The target is the type I restriction and modification enzyme subunit R-like protein from Naumannella halotolerans.

Target sequence: METLTETQIRRRVESAYRLFVIRDRYLLQCDANERSLTHKLAEYLVPQFPHWDVDCEFNRDGKVPKSVPSWRGNISPSDTQAKTVFPDIIVHKRGSDQNLLVIEAKKSSTAATSEDAAKLAAYRSSLAYRFVCLVVFPVGPAGRPRAADDVSFPYRSTLTG

Starting minibinder: SEEAVLILLQFLLLFARRSEDPEEHVRRAEKAARRSGMGGNPEARRIVRSIKAIARRARRRRR

In silico complex, binder last:
């Protein structure tokens, strides 16, 4: 398994984010839908994690990726509450328990919720994702995208394993 | 859980950096830390202080 530190993960995510800003700033300026922003960011994440699989909601042909049973028990994917357990982007090795990074992304025009936070905590506790990353895209004509301000890792991501 | 509270606080910090009026984020952050019993947690305190600093800067820009 490739051993990565939080510093290395941050540098790779920030590099992808900077390229996204260079190539697709107009999507931020026109307040494009969150799915489009997330998809483009995931495209730039792929080459940053060459030994891993980068998956997002759009890349799964409408199928729910992994369940997060510890969040709300055995919630059906068709349940309206089930839609809130699906993370925006994951970095993992498909078909294994090697779960490196989960990313939740929001537009600055929306709001943080306790459900968003609980979802990410469940990914760390139940599926043993090693790192959690938060992205808040600065949308609108006055937005000033900066990787250091827009991309964040919570204070602790260590899992004993 | 403690992790969920810290993640929520970190989200509130990121949103406060982009908000025209971050006082709501200060209120939510203080409430979340208190209701979870994390008012004494050093990292929670650090994040809440950062959100408050953003709110102070925003008040000055409005003047």
């Amino acid at each position: 398994m490739e051993t990565l530190t939080e510093t290395q993960i941050r540098r790779r995510v920030e590099s992808a984010y900077r390229l996204f800003v260079i190539r697709d700033r107009y999507l931020l300026q026109c307040d494009a839908n969150e799915r489009s922003l997330t998809h483009k960011l995931a495209e730039y994440l792929v080459p940053q994690f060459p030994h891993w699989d980068v998956d997002c909601e759009f890349n799964r042909d409408g199928k729910v990726p992994k369940s997060v049973p510890s969040w709300r028990g055995n919630i059906s994917p068709s349940d309206t509450q089930a839609k809130t357990v699906f993370p925006d982007i994951i970095v993992h090795k498909r078909g294994s328990d090697q779960n490196l990074l989960v990313i939740e992304a929001k537009k600055s025009s929306t709001a943080a919720t306790s459900e968003d936070a609980a979802k990410l905590a469940a990914y760390r506790s139940s599926l043993a994702y090693r790192f959690v990353c938060l992205v808040v895209f600065p949308v609108g004509p006055a937005g000033r995208p900066r990787a250091a301000d827009d991309v964040s890792f919570p204070y602790r991501s260590t899992l004993t394993g | 859980s403690e992790e969920a509270v810290l993640i929520l606080l970190q989200f509130l910090l990121l949103f406060a950096r982009r908000s025209e009026d971050p006082e709501e984020h200060v209120r939510r952050a203080e409430k979340a830390a208190r209701r979870s019993g994390m008012g004494g947690n050093p990292e929670a305190r650090r994040i809440v202080r950062s959100i408050k600093a953003i709110a102070r800067r925003a008040r000055r820009r409005r003047r």

Every structure and binding outcome here is computed rather than measured.

Does changing L to V at position 8 make this a better binder? No, it is predicted to be much worse. L8, on the binder's first helix, rests against target A112 and S114, whereas the valine variant finds no reliable binding arrangement. Valine is shorter and less favorable in helices, so it may fail to reach this patch. The starting sequence remains the working design.

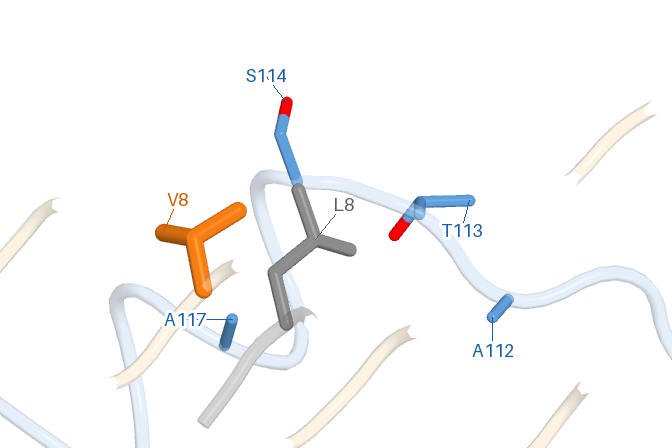
L to V at position 8 near target A112 and S114, with the old side chain gray, the new one orange and target residues blue. Each close-up shows one of several predicted models, with close polar atoms joined by dashes; a bond that most other predictions lack is treated as absent in the text.

Would passing over I to L at position 7, with L to K at position 8, mean missing a better binder? No, predicted binding declines sharply. Binder I7 sits among target A117, L120, A121, L134 and P154, a nonpolar patch. The variant cannot be placed with confidence. Leucine's different branching or lysine's charge could be responsible, and neither edit is kept.

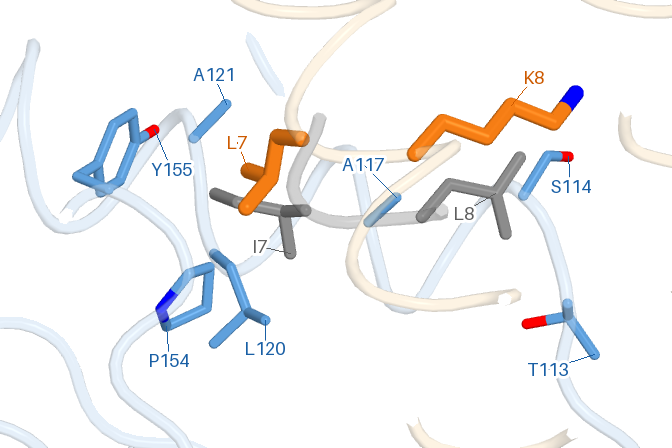
I to L at position 7 and L to K at position 8, near target S114, A117 and L120.

Is it true that L to F at position 8, with F to A at position 11, would impair recognition of the target? Yes, severely, according to the prediction. Binder F11 lies against target E104, K106, A112, L134 and V136, and alanine would leave most of that space empty. That is a plausible cause, but the variant has no dependable modelled complex and its edits cannot be separated. Both are discarded.

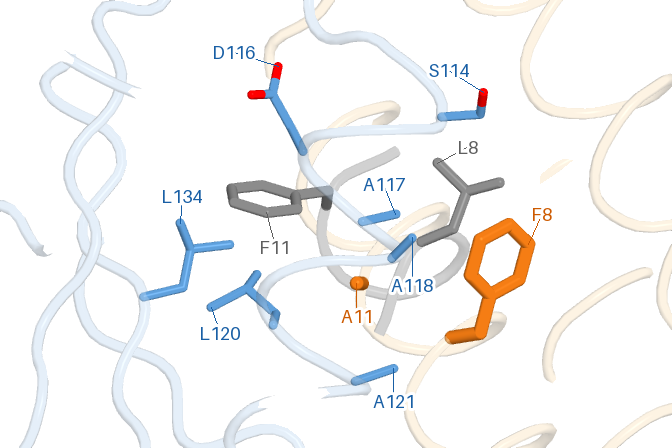
L to F at position 8 and F to A at position 11, near target S114, A117 and L134.

Does F to W at position 11 disrupt association with the target? No, it is predicted to promote association. Tryptophan keeps phenylalanine's partners and adds target A105. Elsewhere, binder A4 meets target A118 and binder L14 meets target D150. The larger ring probably fills the site more completely, and this variant becomes the working design.

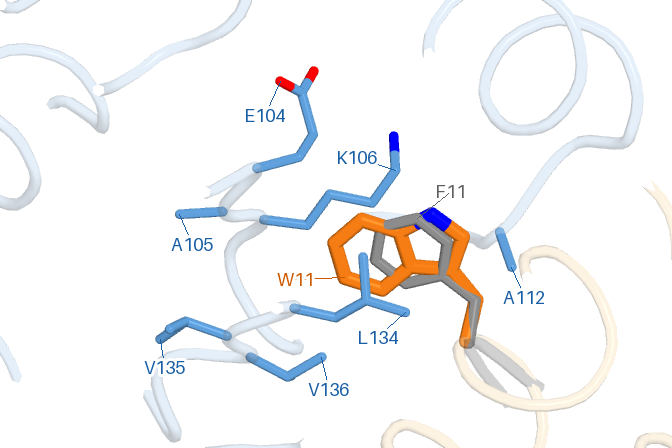
F to W at position 11, near target E104, A105, K106 and L134.

Does L to A at position 14 reduce affinity? Yes, computed affinity falls. Binder L14 spans target L134, V136, D150 and S152, while alanine reaches only V136. Binder Q10 also loses its hydrogen bond to target S152. A methyl group seems too short to cover these strand and loop residues, so the working design keeps leucine.

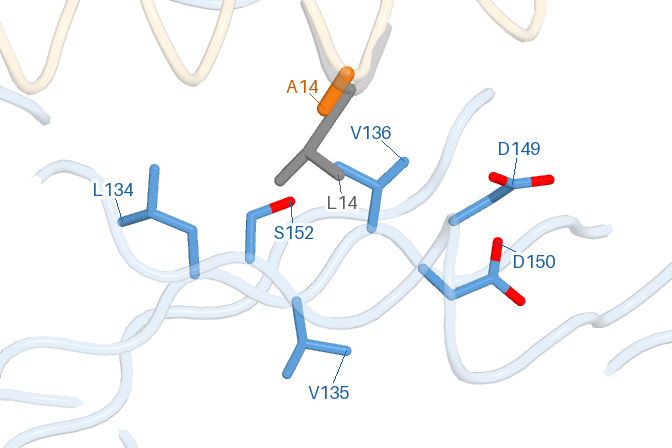
L to A at position 14, near target L134, V136, D150 and S152.

Does the variant with W to M at position 11 and F to H at position 15 gain or lose affinity against the working design? It loses a great deal of predicted affinity. Methionine picks up target D116 and A117 but gives up E104, A105, K106 and V136. Histidine hydrogen bonds to the target's T110 backbone but loses phenylalanine's packing against K106, S108 and A111. Shrinking both rings probably costs too much buried surface, and neither edit stays.

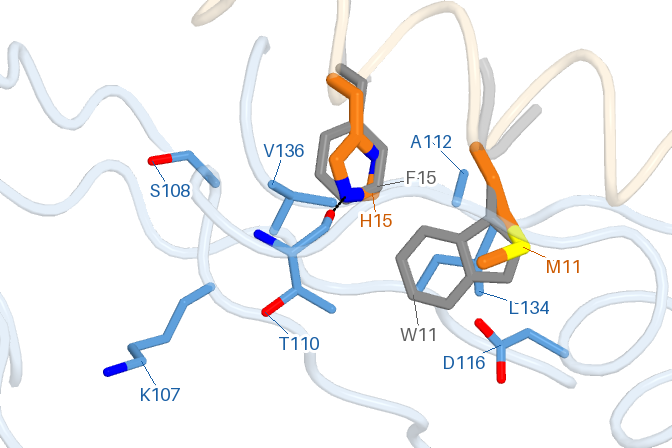
W to M at position 11 and F to H at position 15, near target T110, A112 and L134.

Does F to H at position 15, with E to D at position 43, make a better binder? No, the prediction is far worse. Histidine again bonds to the target's T110 backbone and lets go of K106 and A111. On the binder's third helix, E43 leans on target Y155, but the shorter aspartate makes no lasting contact. Either loss could matter, and the new hydrogen bond apparently does not compensate. The working design is unchanged.

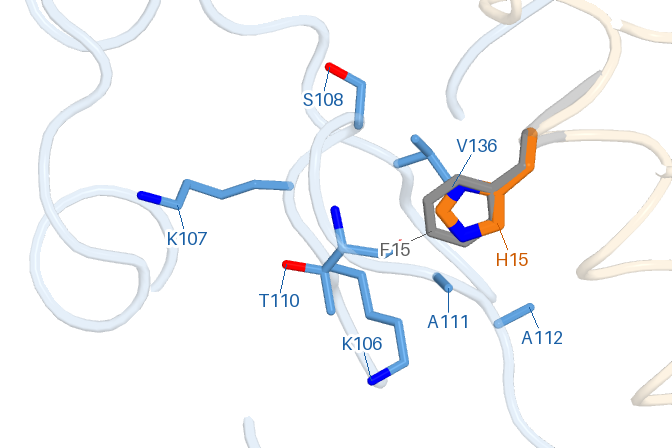
F to H at position 15, near target K106, T110, A111 and A112.

Would passing over L to M at position 6, with L to Q at position 14, mean missing a better binder? Yes, this variant is predicted to bind better. Binder L6 only grazes target Y155 and R156, whereas methionine settles against Y155. Glutamine retains leucine's contact with target V136 and adds hydrogen bonds to S152 and the backbones of L134 and D150, although binder Q10 loses its bond to S152. An amide at this reach seems to suit the target's exposed polar groups, but the gain belongs to the pair. Both edits enter the working design.

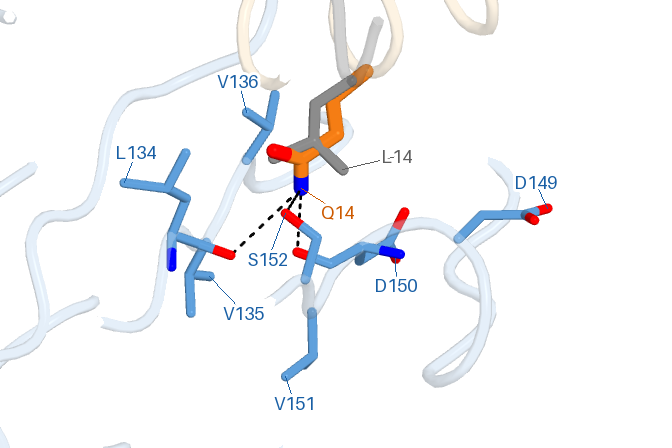
L to Q at position 14, near target L134, V136, D150 and S152.

Is it true that E to M at position 43 would impair recognition? Yes, modelled recognition weakens. Methionine lies against target Y155 just as glutamate does, so the local contacts do not explain the result. Farther away, binder A4 loses target A118, and binder L8 loses A112 and T113, suggesting a small change in seating. Glutamate stays.

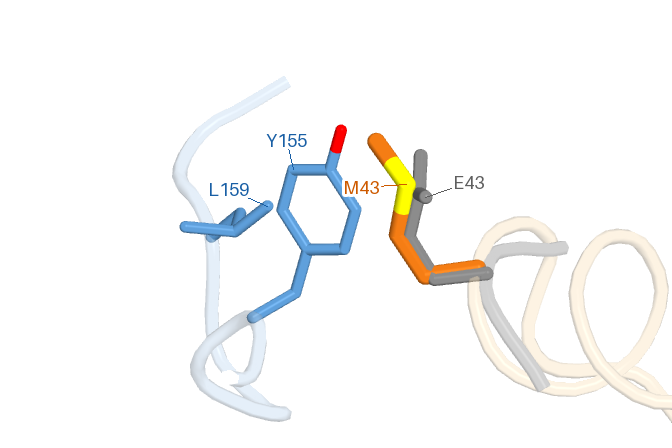
E to M at position 43, near target Y155 and L159.

Does I to M at position 7, with W to E at position 11, disrupt association? Yes, the predicted disruption is severe, and no credible complex emerges. In the working design, binder I7 and W11 share target A117, L120 and L134. Glutamate would bring a negative charge to this nonpolar surface, close to target E104 and D116. That is a likely problem, though methionine may contribute, and both edits are dropped.

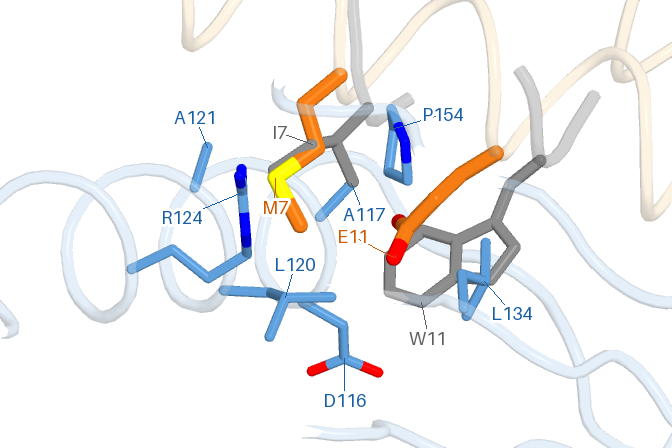
I to M at position 7 and W to E at position 11, near target D116, L120 and L134.

Does S to D at position 1 reduce affinity? Yes, predicted affinity decreases. Either residue at the binder's tip merely brushes target A121, which offers no explanation. Binder A4, L8 and W11 lose contact with target A118, T113 and A117 respectively, so the effect may be indirect. The working design keeps serine.

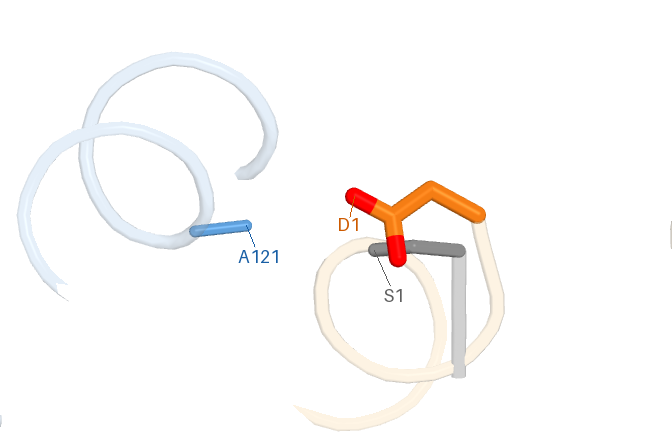
S to D at position 1, near target A121.

Does the variant with W to Q at position 11 and Q to H at position 14 gain or lose affinity? It is predicted to lose heavily, with no trustworthy placement on the target. Glutamine cannot supply the broad face of binder W11, and histidine may not reproduce the hydrogen bonds of binder Q14 to target L134, D150 and S152. Their separate effects are unknown, and neither is carried forward.

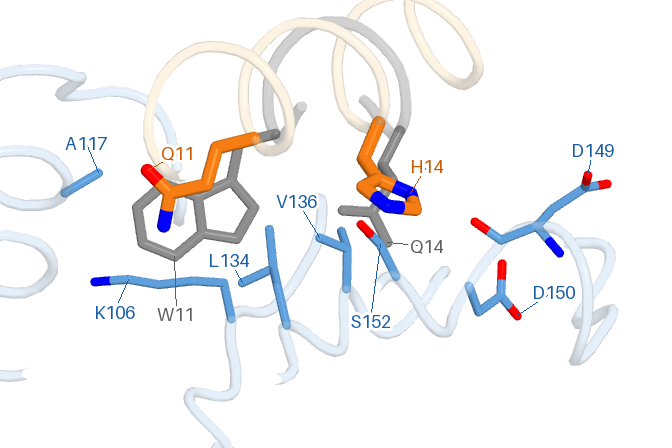
W to Q at position 11 and Q to H at position 14, near target K106, L134 and D150.

Does R to S at position 18 make a better binder? No, a worse one by prediction. Binder R18 forms a salt bridge with target D150, hydrogen bonds to the R144 backbone and lies against S108 and P138. Serine keeps only P138. Although binder Q10 regains its bond to target S152, arginine's length and charge appear more valuable among these loops, so it stays.

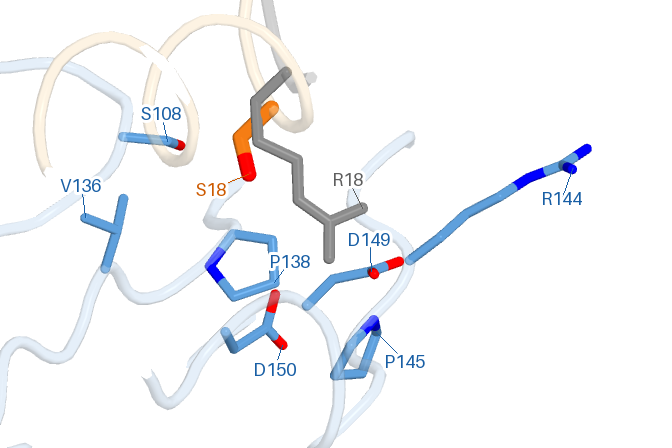
R to S at position 18, near target P138, R144 and D150.

Would passing over I to E at position 7, with F to W at position 15, mean missing a better binder? No, computed binding declines steeply, and the binder shifts on the target. Glutamate leaves isoleucine's nonpolar patch to form a salt bridge with target R124, which binder E3 no longer lies against. Tryptophan keeps most of phenylalanine's partners, trading target S108 for D116. The cost of burying a charge may drive the shift, though the bulkier ring could too. Both edits are set aside.

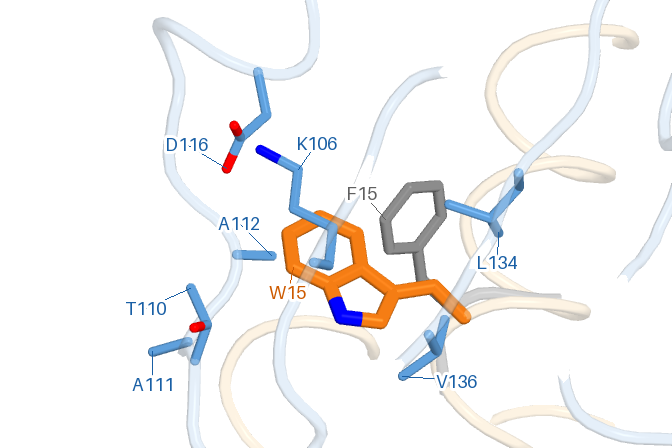
F to W at position 15 near target K106, A112 and D116, with the old binder overlaid on the new pose.

Is it true that I to L at position 7, with Q to D at position 14, would impair recognition? Yes, greatly, in a prediction that yields no convincing complex. Leucine may fit isoleucine's patch poorly, while aspartate is shorter than glutamine, lacks its hydrogen bond donor and would sit near the negative target D150. Leucine at position 7 has now failed with different partner edits, which casts suspicion without isolating it. The working design stands.

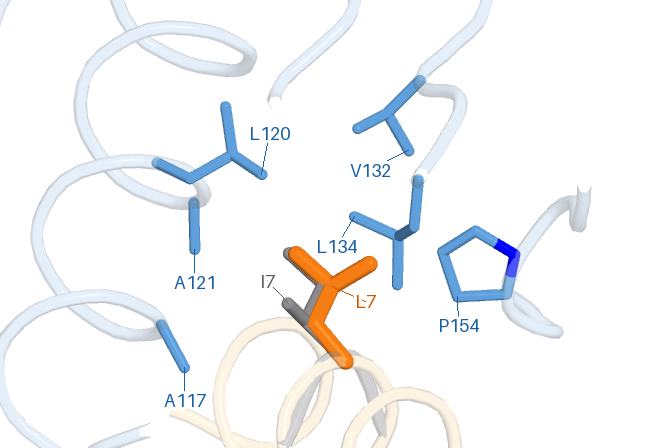
I to L at position 7 near target A117, L120 and L134, with the variant overlaid on the earlier design's pose.

Does L to Y at position 8, with N to H at position 41, disrupt association? No, association is predicted to improve. Tyrosine covers target A112, T113 and S114 as leucine does, perhaps more broadly. In a binder loop, histidine reaches target Y155, where asparagine has no stable contact. Binder E3 also gains target R156, while binder R28 loses its bond to the A112 backbone. Either new ring could supply the benefit, and both join the working design.

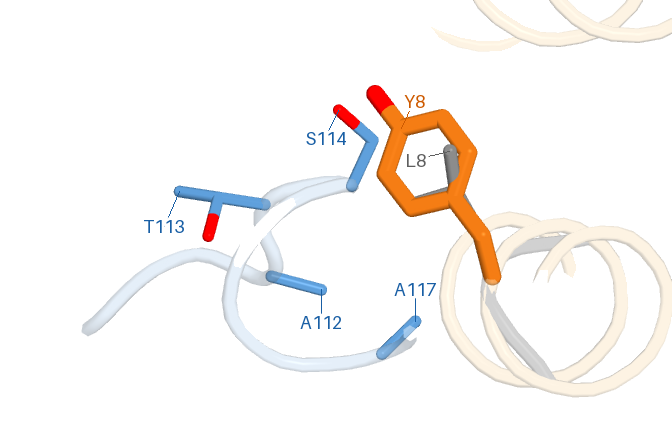
L to Y at position 8, near target A112, T113 and S114.

Does I to K at position 7, with E to D at position 43, reduce affinity? Yes, predicted affinity drops sharply, and the binder's position becomes uncertain. Lysine would put a charge against target L120 and L134, and aspartate may again fall short of target Y155. Either could hurt, so neither is kept.

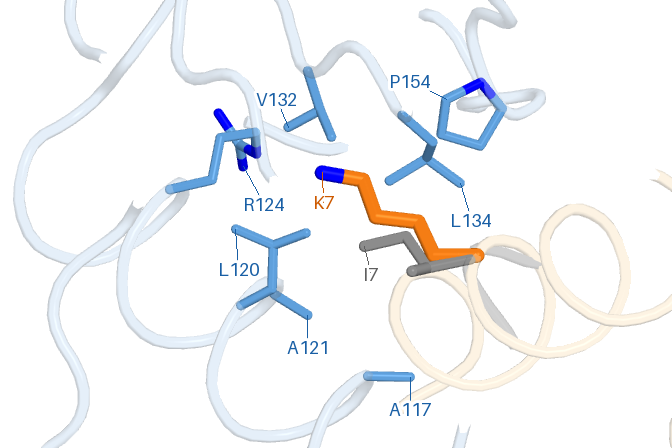
I to K at position 7 near target L120, A121 and L134, with the variant overlaid on the earlier design's pose.

The best design overall carries L to M at position 6, L to Y at 8, F to W at 11, L to Q at 14 and N to H at 41. It is predicted to bind far better than the start, with a confidently modelled interface.

Final sequence: SEEAVMIYLQWLLQFARRSEDPEEHVRRAEKAARRSGMGGHPEARRIVRSIKAIARRARRRRR

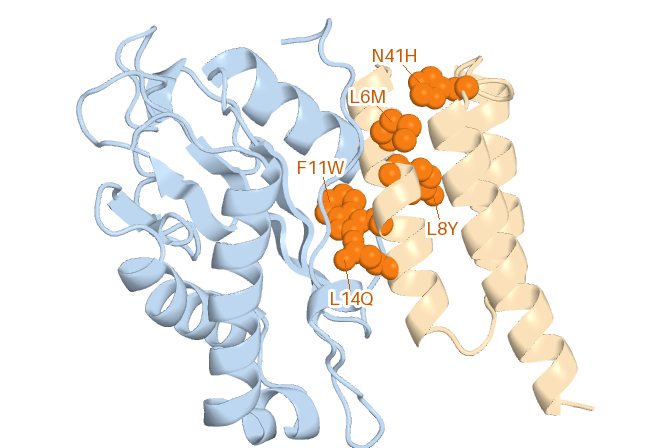
The final complex, with the target pale blue, the binder pale orange and side chains that differ from the start as orange spheres.

For this target, the predictions favor a binder helix with isoleucine at position 7 against the target's L120 and L134 patch, tryptophan at 11 and phenylalanine at 15. Position 8 suits leucine or tyrosine, and position 14 wants reach, with glutamine supplying hydrogen bonds. Around this core, binder E3 pairs with target R124 and R156, binder R17 with D149, and binder R18 with D150, while binder M6, H41 and E43 gather at target Y155.

The predictions argue against shortening positions 8, 14 or 18, and against aspartate at 1 or methionine at 43. They also disfavor charges at 7, 8 or 11 and smaller side chains at 11 or 15, though that evidence comes only from paired edits.